The target is adenosylcobinamide kinase from Bacillota.

Target sequence: MVLIIGGAYQGKTEAALEIAGKEPDRVMNRVHEWIRGRMEAGADQDEIRDELFAIAEHRKDMIFVADEIGCGIVPVDAFERKYRETAGRILCDLAKQADEVYRVVAGIPGKIKG

Starting nanobody, numbered sequentially along the chain: QVQLQESGGGLVQPGGSLRLSCAASGTIISPIGMGWYRQAPGKERELVASIQWDGETYYAESVEGRFTISRDNVKNTLYLQMNSLKPEDTAMYYCRDSVRGSWGQGTQVTVSS

A model of the two together, with the target as the first chain:
């Protein structure tokens, strides 16, 4: 699978759609918000990671798109600190599994793996 | 596994409308992404419309402005509203989870005078 990361509003979705071509259903957008939603529903890190890996196993040409989490001021709220850590660890696991990883900065995708 | 059942097809005149439904059952796929595909006789299946887990939609150029995909997460049901139907829209229509590869039996749409 392909992983696309970067800060919010950096053009990650556009880069993903260019890679997807005529198959936009390859793109799972906003994976970082998906992770947040799963945590709010009570899932732990291993469960969420395993769900994302199962998706990639069923469809090997998936393109995951996520904001990088963990830059900036450390949150006061305990859930937000846990989210920051959990999302970061899951994205690292995805990057290790990915065939290609792109980081998008200011609308410019750069391949950092593959 | 996700099991998908299409319905709502039929015979309609050019310019008419149909609403297709897809009932989804299963354990993991919602809210990943879903889509409608179609296959005319002698042609390959083609993506018609898709909807992402966050509600973003995509349409094939041939149906944009005429078809609307929507999703009811409470009922776990996918819809395709088809307006201004043309004979070229005649096909078997299938719903699909973006991840799973299984195809149901589909629902036939025939646009003919």
């Amino acid at each position: 699978m392909v992983l696309i990361i970067g800060g919010a509003y950096q053009g990650k979705t556009e880069a993903a759609l260019e890679i997807a071509g005529k198959e936009p259903d390859r793109v799972m957008n906003r994976v970082h918000e998906w992770i947040r939603g799963r945590m709010e529903a009570g899932a732990d890190q291993d469960e969420i990671r395993d769900e994302l890996f199962a998706i990639a196993e069923h469809r090997k040409d998936m393109i995951f798109v996520a904001d990088e989490i963990g830059c900036g001021i450390v949150p006061v709220d305990a859930f937000e600190r846990k989210y920051r850590e959990t999302a970061g660890r899951i994205l690292c696991d995805l990057a290790k599994q990915a065939d290609e990883v792109y980081r998008v900065v200011a609308g410019i995708p750069g391949k950092i793996k593959g | 596994q996700v099991q998908l059942q299409e319905s709502g097809g039929g015979l309609v005149q050019p310019g008419g409308s149909l609403r297709l439904s897809c009932a989804a059952s299963g354990t993991i796929i919602s809210p990943i992404g879903m889509g409608w595909y179609r296959q005319a006789p002698g042609k390959e299946r083609e993506l018609v419309a898709s909807i992402q887990w966050d509600g973003e939609t995509y349409y094939a150029e041939s149906v944009e402005g005429r078809f609307t995909i929507s999703r009811d997460n409470v009922k776990n049901t996918l819809y395709l509203q088809m307006n201004s139907l043309k004979p070229e829209d005649t096909a078997m229509y299938y719903c699909r989870d973006s991840v799973r590869g299984s195809w149901g039996q589909g629902t036939q749409v025939t646009v003919s005078s």

All structures and effects described here are computed predictions, and none has been measured in the laboratory.

The first variant changes D to W at position 54 in the binder's CDR2, where the aspartate forms a salt bridge with target R30. The change is expected to reduce affinity. No reliable pose emerges, but a bulky, neutral indole cannot supply the charge that paired with the arginine.

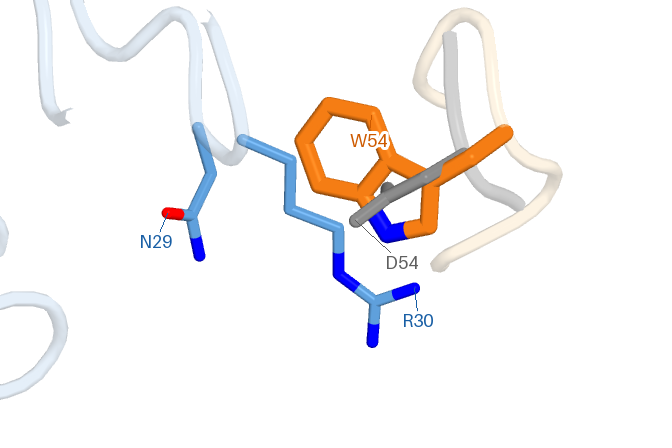
D to W at position 54 near target N29 and R30, with the old side chain gray, the new one orange and target residues blue. The close-ups each come from a single predicted structure, whose polar contacts are dashed; some don't hold up in repeat predictions, and the text doesn't count them.

In CDR3, S to N at position 98 replaces a serine whose backbone hydrogen bonds to target R59. Predicted affinity is essentially unchanged, and the starting design remains the parent. The asparagine rests against target D25 and preserves the bond to R59, as a main-chain interaction would allow.

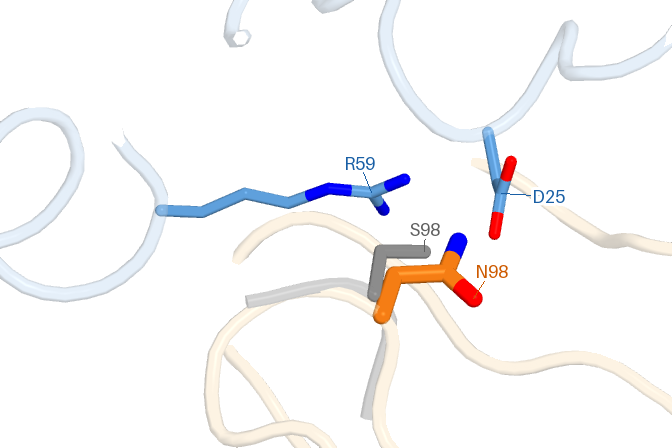
S to N at position 98, with target D25 and R59.

S to W at position 98 is next paired with V to D at position 99, whose valine packs against the target's helical I55 and H58. The result is a large predicted loss, with no dependable pose. Placing a carboxylate against isoleucine is plausibly costly, although the tryptophan may also contribute.

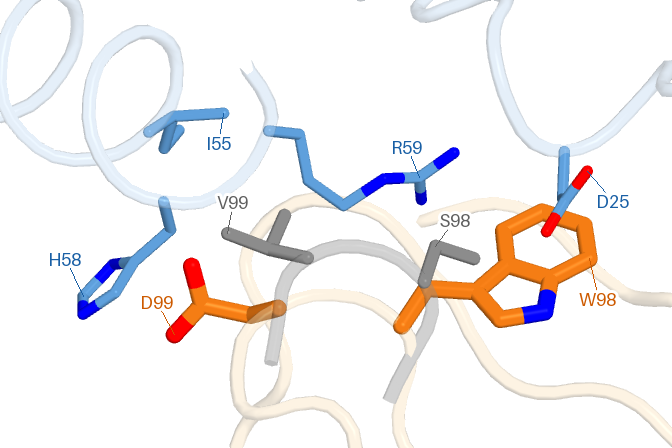
S to W at position 98 and V to D at position 99, with target D25, I55, H58 and R59.

Another variant combines Q to I at position 52, W to Y at position 53 and D to Y at position 54. In the parent, Q52 hydrogen bonds to the target backbone at V27, while W53 bonds to it at N29 and lies against M28, R30, E33 and W34. This combination is expected to reduce affinity greatly. The complex cannot be modelled with confidence, perhaps because so much of CDR2's polar pairing, including the R30 salt bridge, is disturbed at once.

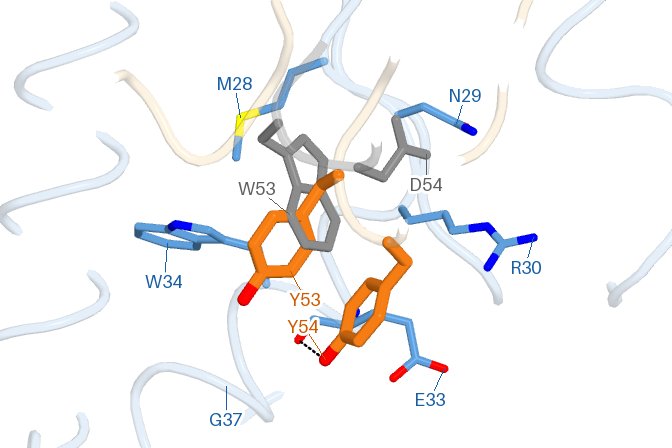
W to Y at position 53 and D to Y at position 54, with target M28, N29, R30, E33, W34 and G37.

W to R at position 53 replaces the same broadly packed tryptophan, while R to H at position 100 alters a CDR3 residue that only grazes target H58. A large loss is predicted, and the pose is uncertain. The first change is the likelier cause, since it trades an aromatic surface for a positive charge near target R30, but the pair is not separated.

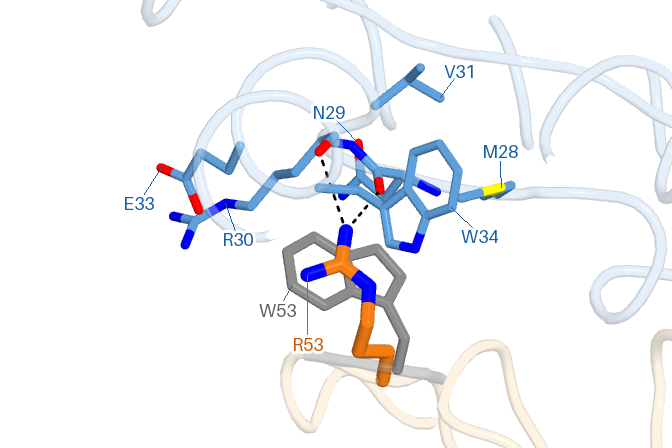
W to R at position 53, with target M28, N29, R30, V31, E33 and W34.

W to Y at position 53 and D to W at position 54 are then joined by Y to W at position 58, where the CDR2 tyrosine covers target L17 and P24. Together they give a predicted loss, without a trustworthy pose. The change at 54 is unfavorable alone, so little can be inferred about the others.

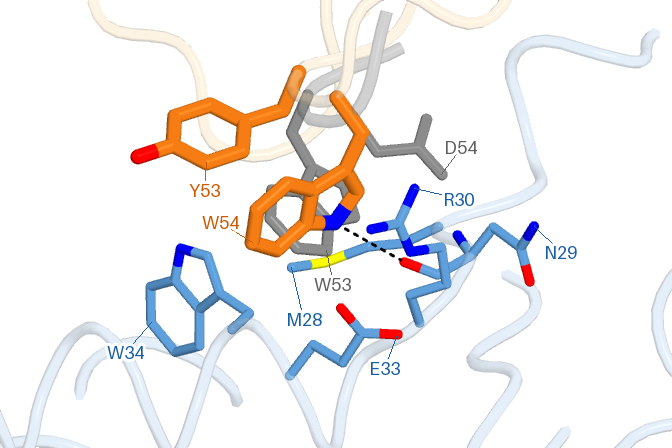
W to Y at position 53 and D to W at position 54, with target M28, N29, R30, E33 and W34.

In CDR3, R to K at position 100 accompanies G to L at position 101. The arginine brushes target H58, and the glycine has no stable contact. This variant is expected to enhance affinity and becomes the parent. K100 makes no lasting contact, but L101 packs against target R59, and binder Q52 gains a hydrogen bond to the backbone of target N29. Leucine may suit the aliphatic stem of R59, though neither change is tested alone.

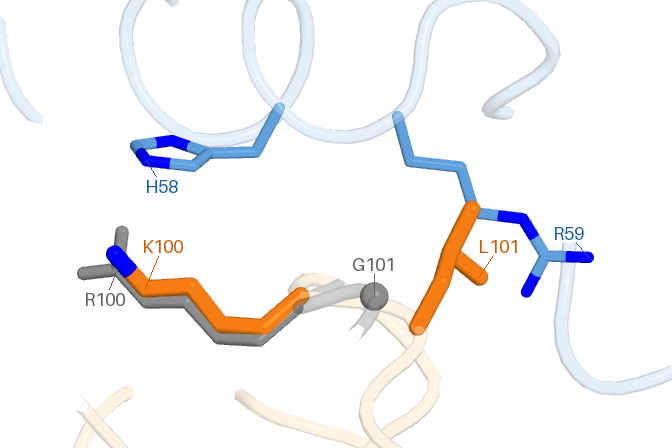
R to K at position 100 and G to L at position 101, with target H58 and R59.

S to N at position 50 enlarges a CDR2 residue at the edge of target P24 and D25. The predicted effect is neutral, so the parent is retained. N50 settles against D25 while binder Q52 loses its bond to target N29, and these effects may cancel.

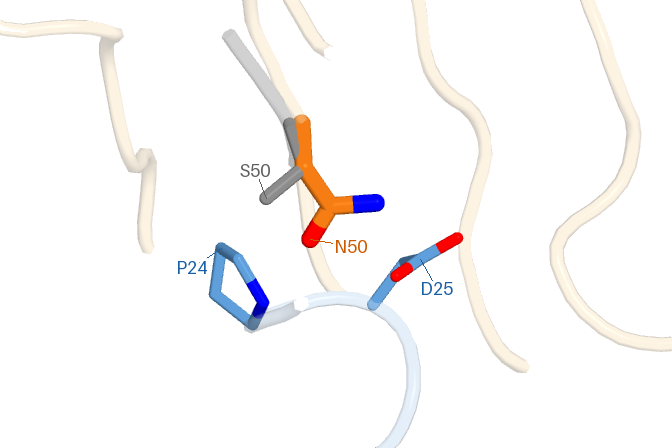
S to N at position 50, with target P24 and D25.

The next changes are P to Y at position 31, Q to W at position 52 and D to W at position 54. The CDR1 proline touches target W34, the glutamine bonds to the target backbone at V27 and N29, and the aspartate pairs with R30. The predicted loss is large. No credible pose is found, possibly because the bulky rings crowd the interface while displacing polar partners.

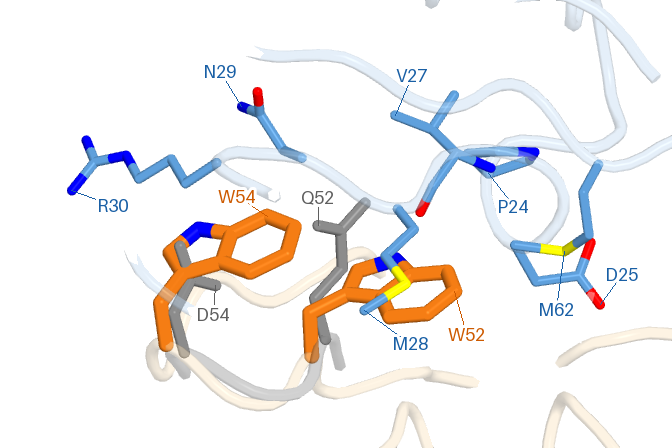
Q to W at position 52 and D to W at position 54, with target P24, D25, V27, M28, N29, R30 and M62.

P to F at position 31 and W to F at position 53 alter residues that both lie against target W34. The pair is expected to reduce affinity. Both phenylalanines still reach W34, and F53 also meets target M28 and R30, but it loses the contact with E33 and the bond to N29. Binder S98 also leaves target D25. The result suggests that the size and NH donor of the indole matter, although F31 could share responsibility.

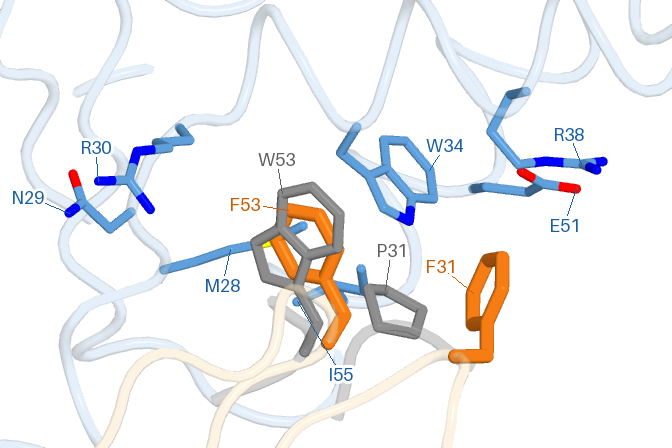
P to F at position 31 and W to F at position 53, with target M28, N29, R30, W34, R38, E51 and I55.

V to W at position 99 enlarges the side chain lying on target I55 and H58. A predicted loss follows. The tryptophan keeps only I55, and neighboring S98 comes away from target D25. A compact hydrophobic group appears to fit this helix face better.

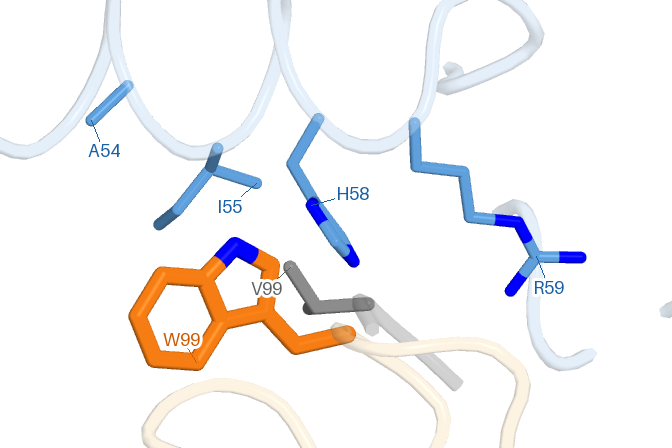
V to W at position 99, with target A54, I55, H58 and R59.

D to Y at position 54 is combined with S to W at position 98, replacing the partner of target R30 and a serine that touches D25 and bonds to R59. This variant is expected to reduce affinity. Y54 packs on target N29 and R30 and hydrogen bonds to N29, while binder Q52 loses its own bond there. W98 keeps the serine's contacts, and binder R96 moves away from the like-charged target R59. The missing salt bridge is a likely cause, consistent with the earlier tryptophan at 54.

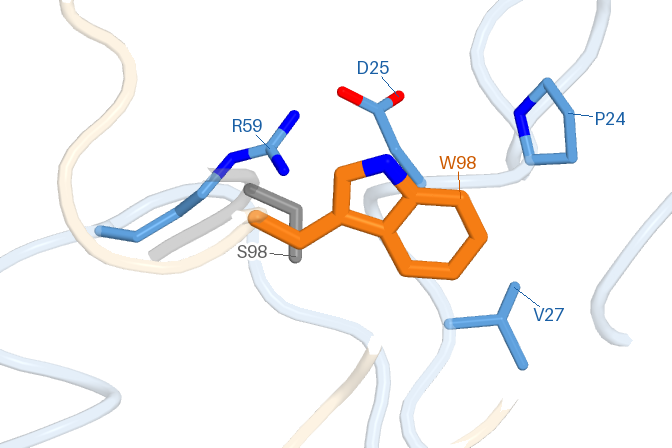
S to W at position 98, with target P24, D25, V27 and R59.

D to F at position 54 and L to E at position 101 replace the residues facing target R30 and R59, respectively. The outcome is a predicted loss. F54 lies against target R30 and E33, but adjacent W53 gives up its packing on M28 and R30 and its bond to N29. E101 finds no steady partner, so a nearby arginine evidently does not guarantee a salt bridge.

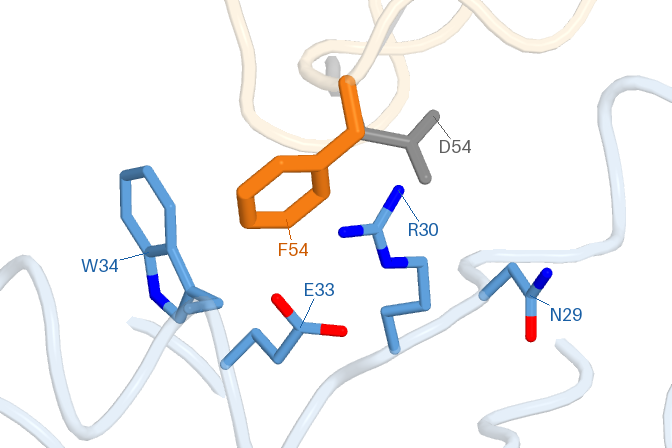
D to F at position 54, with target N29, R30, E33 and W34.

A further variant carries S to D at position 30 in CDR1, S to N at position 50 and K to Y at position 100. Of the old residues, only S50 reaches the target, skimming P24 and D25. A gain is predicted, and all these changes pass into the new parent. Y100 packs on target H58, N50 meets D25 and D30 makes no stable contact, while binder Q52 loses its bond to target N29. Since N50 alone is neutral, the tyrosine ring against histidine is an attractive but unproven explanation.

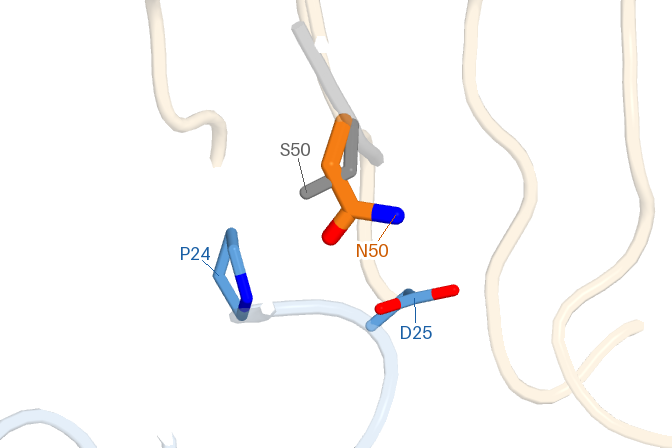
S to N at position 50, with target P24 and D25.

Q to L at position 52 removes the glutamine's hydrogen bond to the backbone of target V27. This change is expected to enhance affinity and is carried forward. L52 packs against target D25, which now hydrogen bonds to binder S98 instead of framework Y37. A medium-sized nonpolar side chain may seat the binder better around D25, outweighing the lost backbone bond.

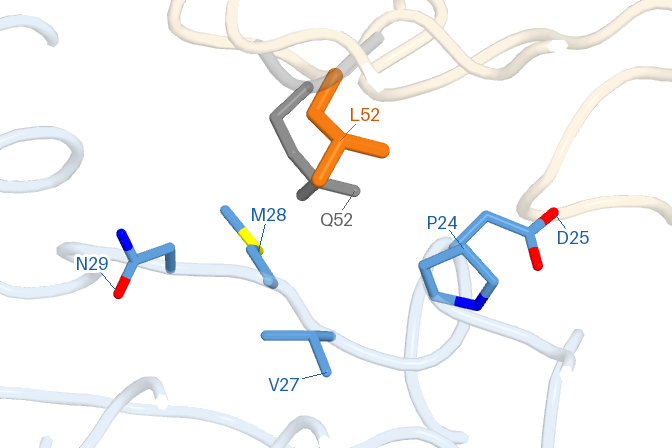
Q to L at position 52, with target P24, D25, V27, M28 and N29.

R to W at position 96 replaces a CDR3 arginine that forms a salt bridge with target D25 but also sits near the positive R59. The change brings a large predicted loss. W96 packs on D25 without pairing with its charge, and both L52 and S98 of the binder lose their interactions there. The salt bridge seems to matter far more than any repulsion from R59.

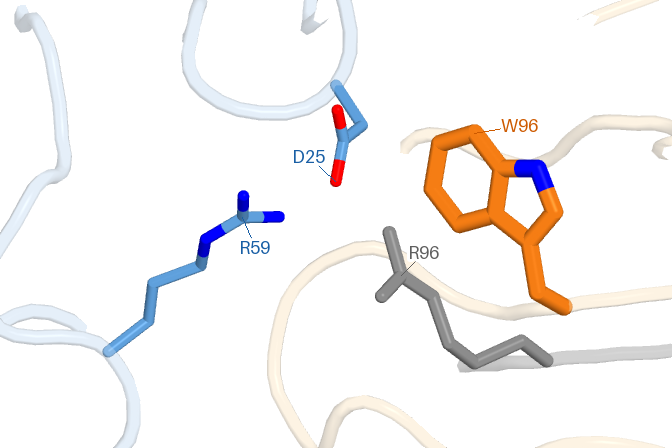
R to W at position 96, with target D25 and R59.

L to F at position 52, V to Y at position 99 and L to N at position 101 replace aliphatic residues lying on target D25, on I55 and H58, and on R59, respectively. They are expected to reduce affinity substantially. F52 shifts to target P24, V27 and N29, Y99 keeps its packing and adds a backbone bond to H58, and N101 loses contact. Binder P31 displaces I32 from target M28 and I55, and N50 leaves D25. The new contacts apparently cannot compensate for this rearrangement.

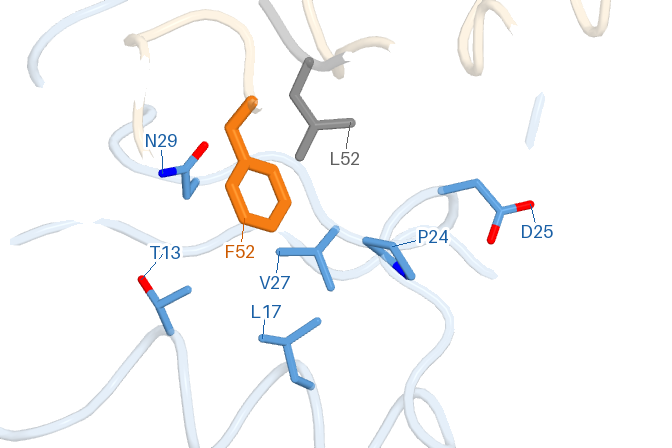
L to F at position 52, with target T13, L17, P24, D25, V27 and N29.

N to V at position 50, Y to L at position 58 and R to H at position 96 alter two partners of target D25 and the ring covering L17 and P24. The combination gives a predicted loss. V50 and L58 maintain the local packing, and binder D54 and E56 gain bonds to target N29. However, H96 scarcely reaches D25, from which L52 and S98 also disengage. Losing the arginine's salt bridge is again the probable cause.

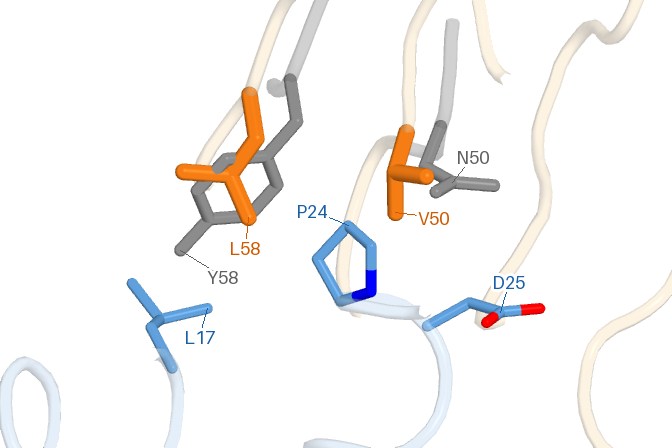
N to V at position 50 and Y to L at position 58, with target L17, P24 and D25.

L to E at position 52 puts a carboxylate in place of the leucine resting on target D25. It is expected to reduce affinity. E52 hydrogen bonds to the backbone of target N29, and D25 returns from binder S98 to Y37. Binder P31 and W53 gain contacts with target W34 and M28, respectively, but I32 leaves M28 and I55. An acid near D25 may be unfavorable, and backbone bonding from this position again appears less useful than leucine's packing.

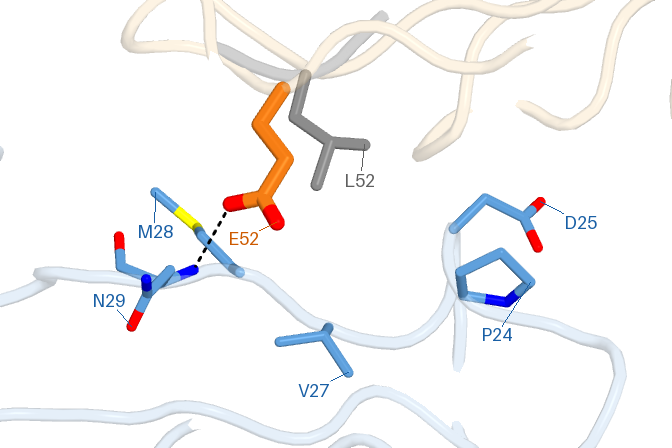
L to E at position 52, with target P24, D25, V27, M28 and N29.

The best design is therefore the parent carrying D30, N50, L52, Y100 and L101. It has a confidently modelled interface and a large predicted gain over the start.

Final sequence: QVQLQESGGGLVQPGGSLRLSCAASGTIIDPIGMGWYRQAPGKERELVANILWDGETYYAESVEGRFTISRDNVKNTLYLQMNSLKPEDTAMYYCRDSVYLSWGQGTQVTVSS

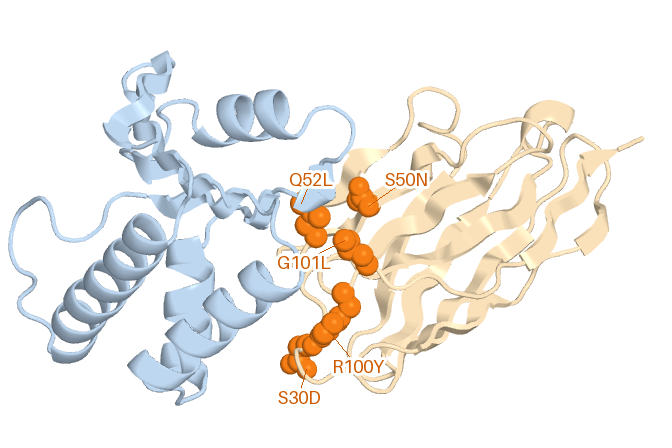
The final complex, with the target pale blue, the binder pale orange and side chains differing from the start shown as orange spheres.

The predictions favor a binder that pairs with the target's charges, with R96 against target D25 and D54 against target R30. Binder N50, L52 and S98 complete the surroundings of D25, and W53 provides both broad aromatic packing and a bond to the N29 backbone. Compact hydrophobic residues appear to suit the target's nonpolar patches, with I32 on M28 and I55, V99 on I55 and H58, and framework L47 beside Y58 at P24. At the CDR3 edge, the favored design places Y100 on target H58 and L101 on R59, although their separate contributions are unresolved. The same predictions argue against replacing either salt bridge with a ring, exchanging W53, putting an acid at 52, or placing bulky or charged residues at 99.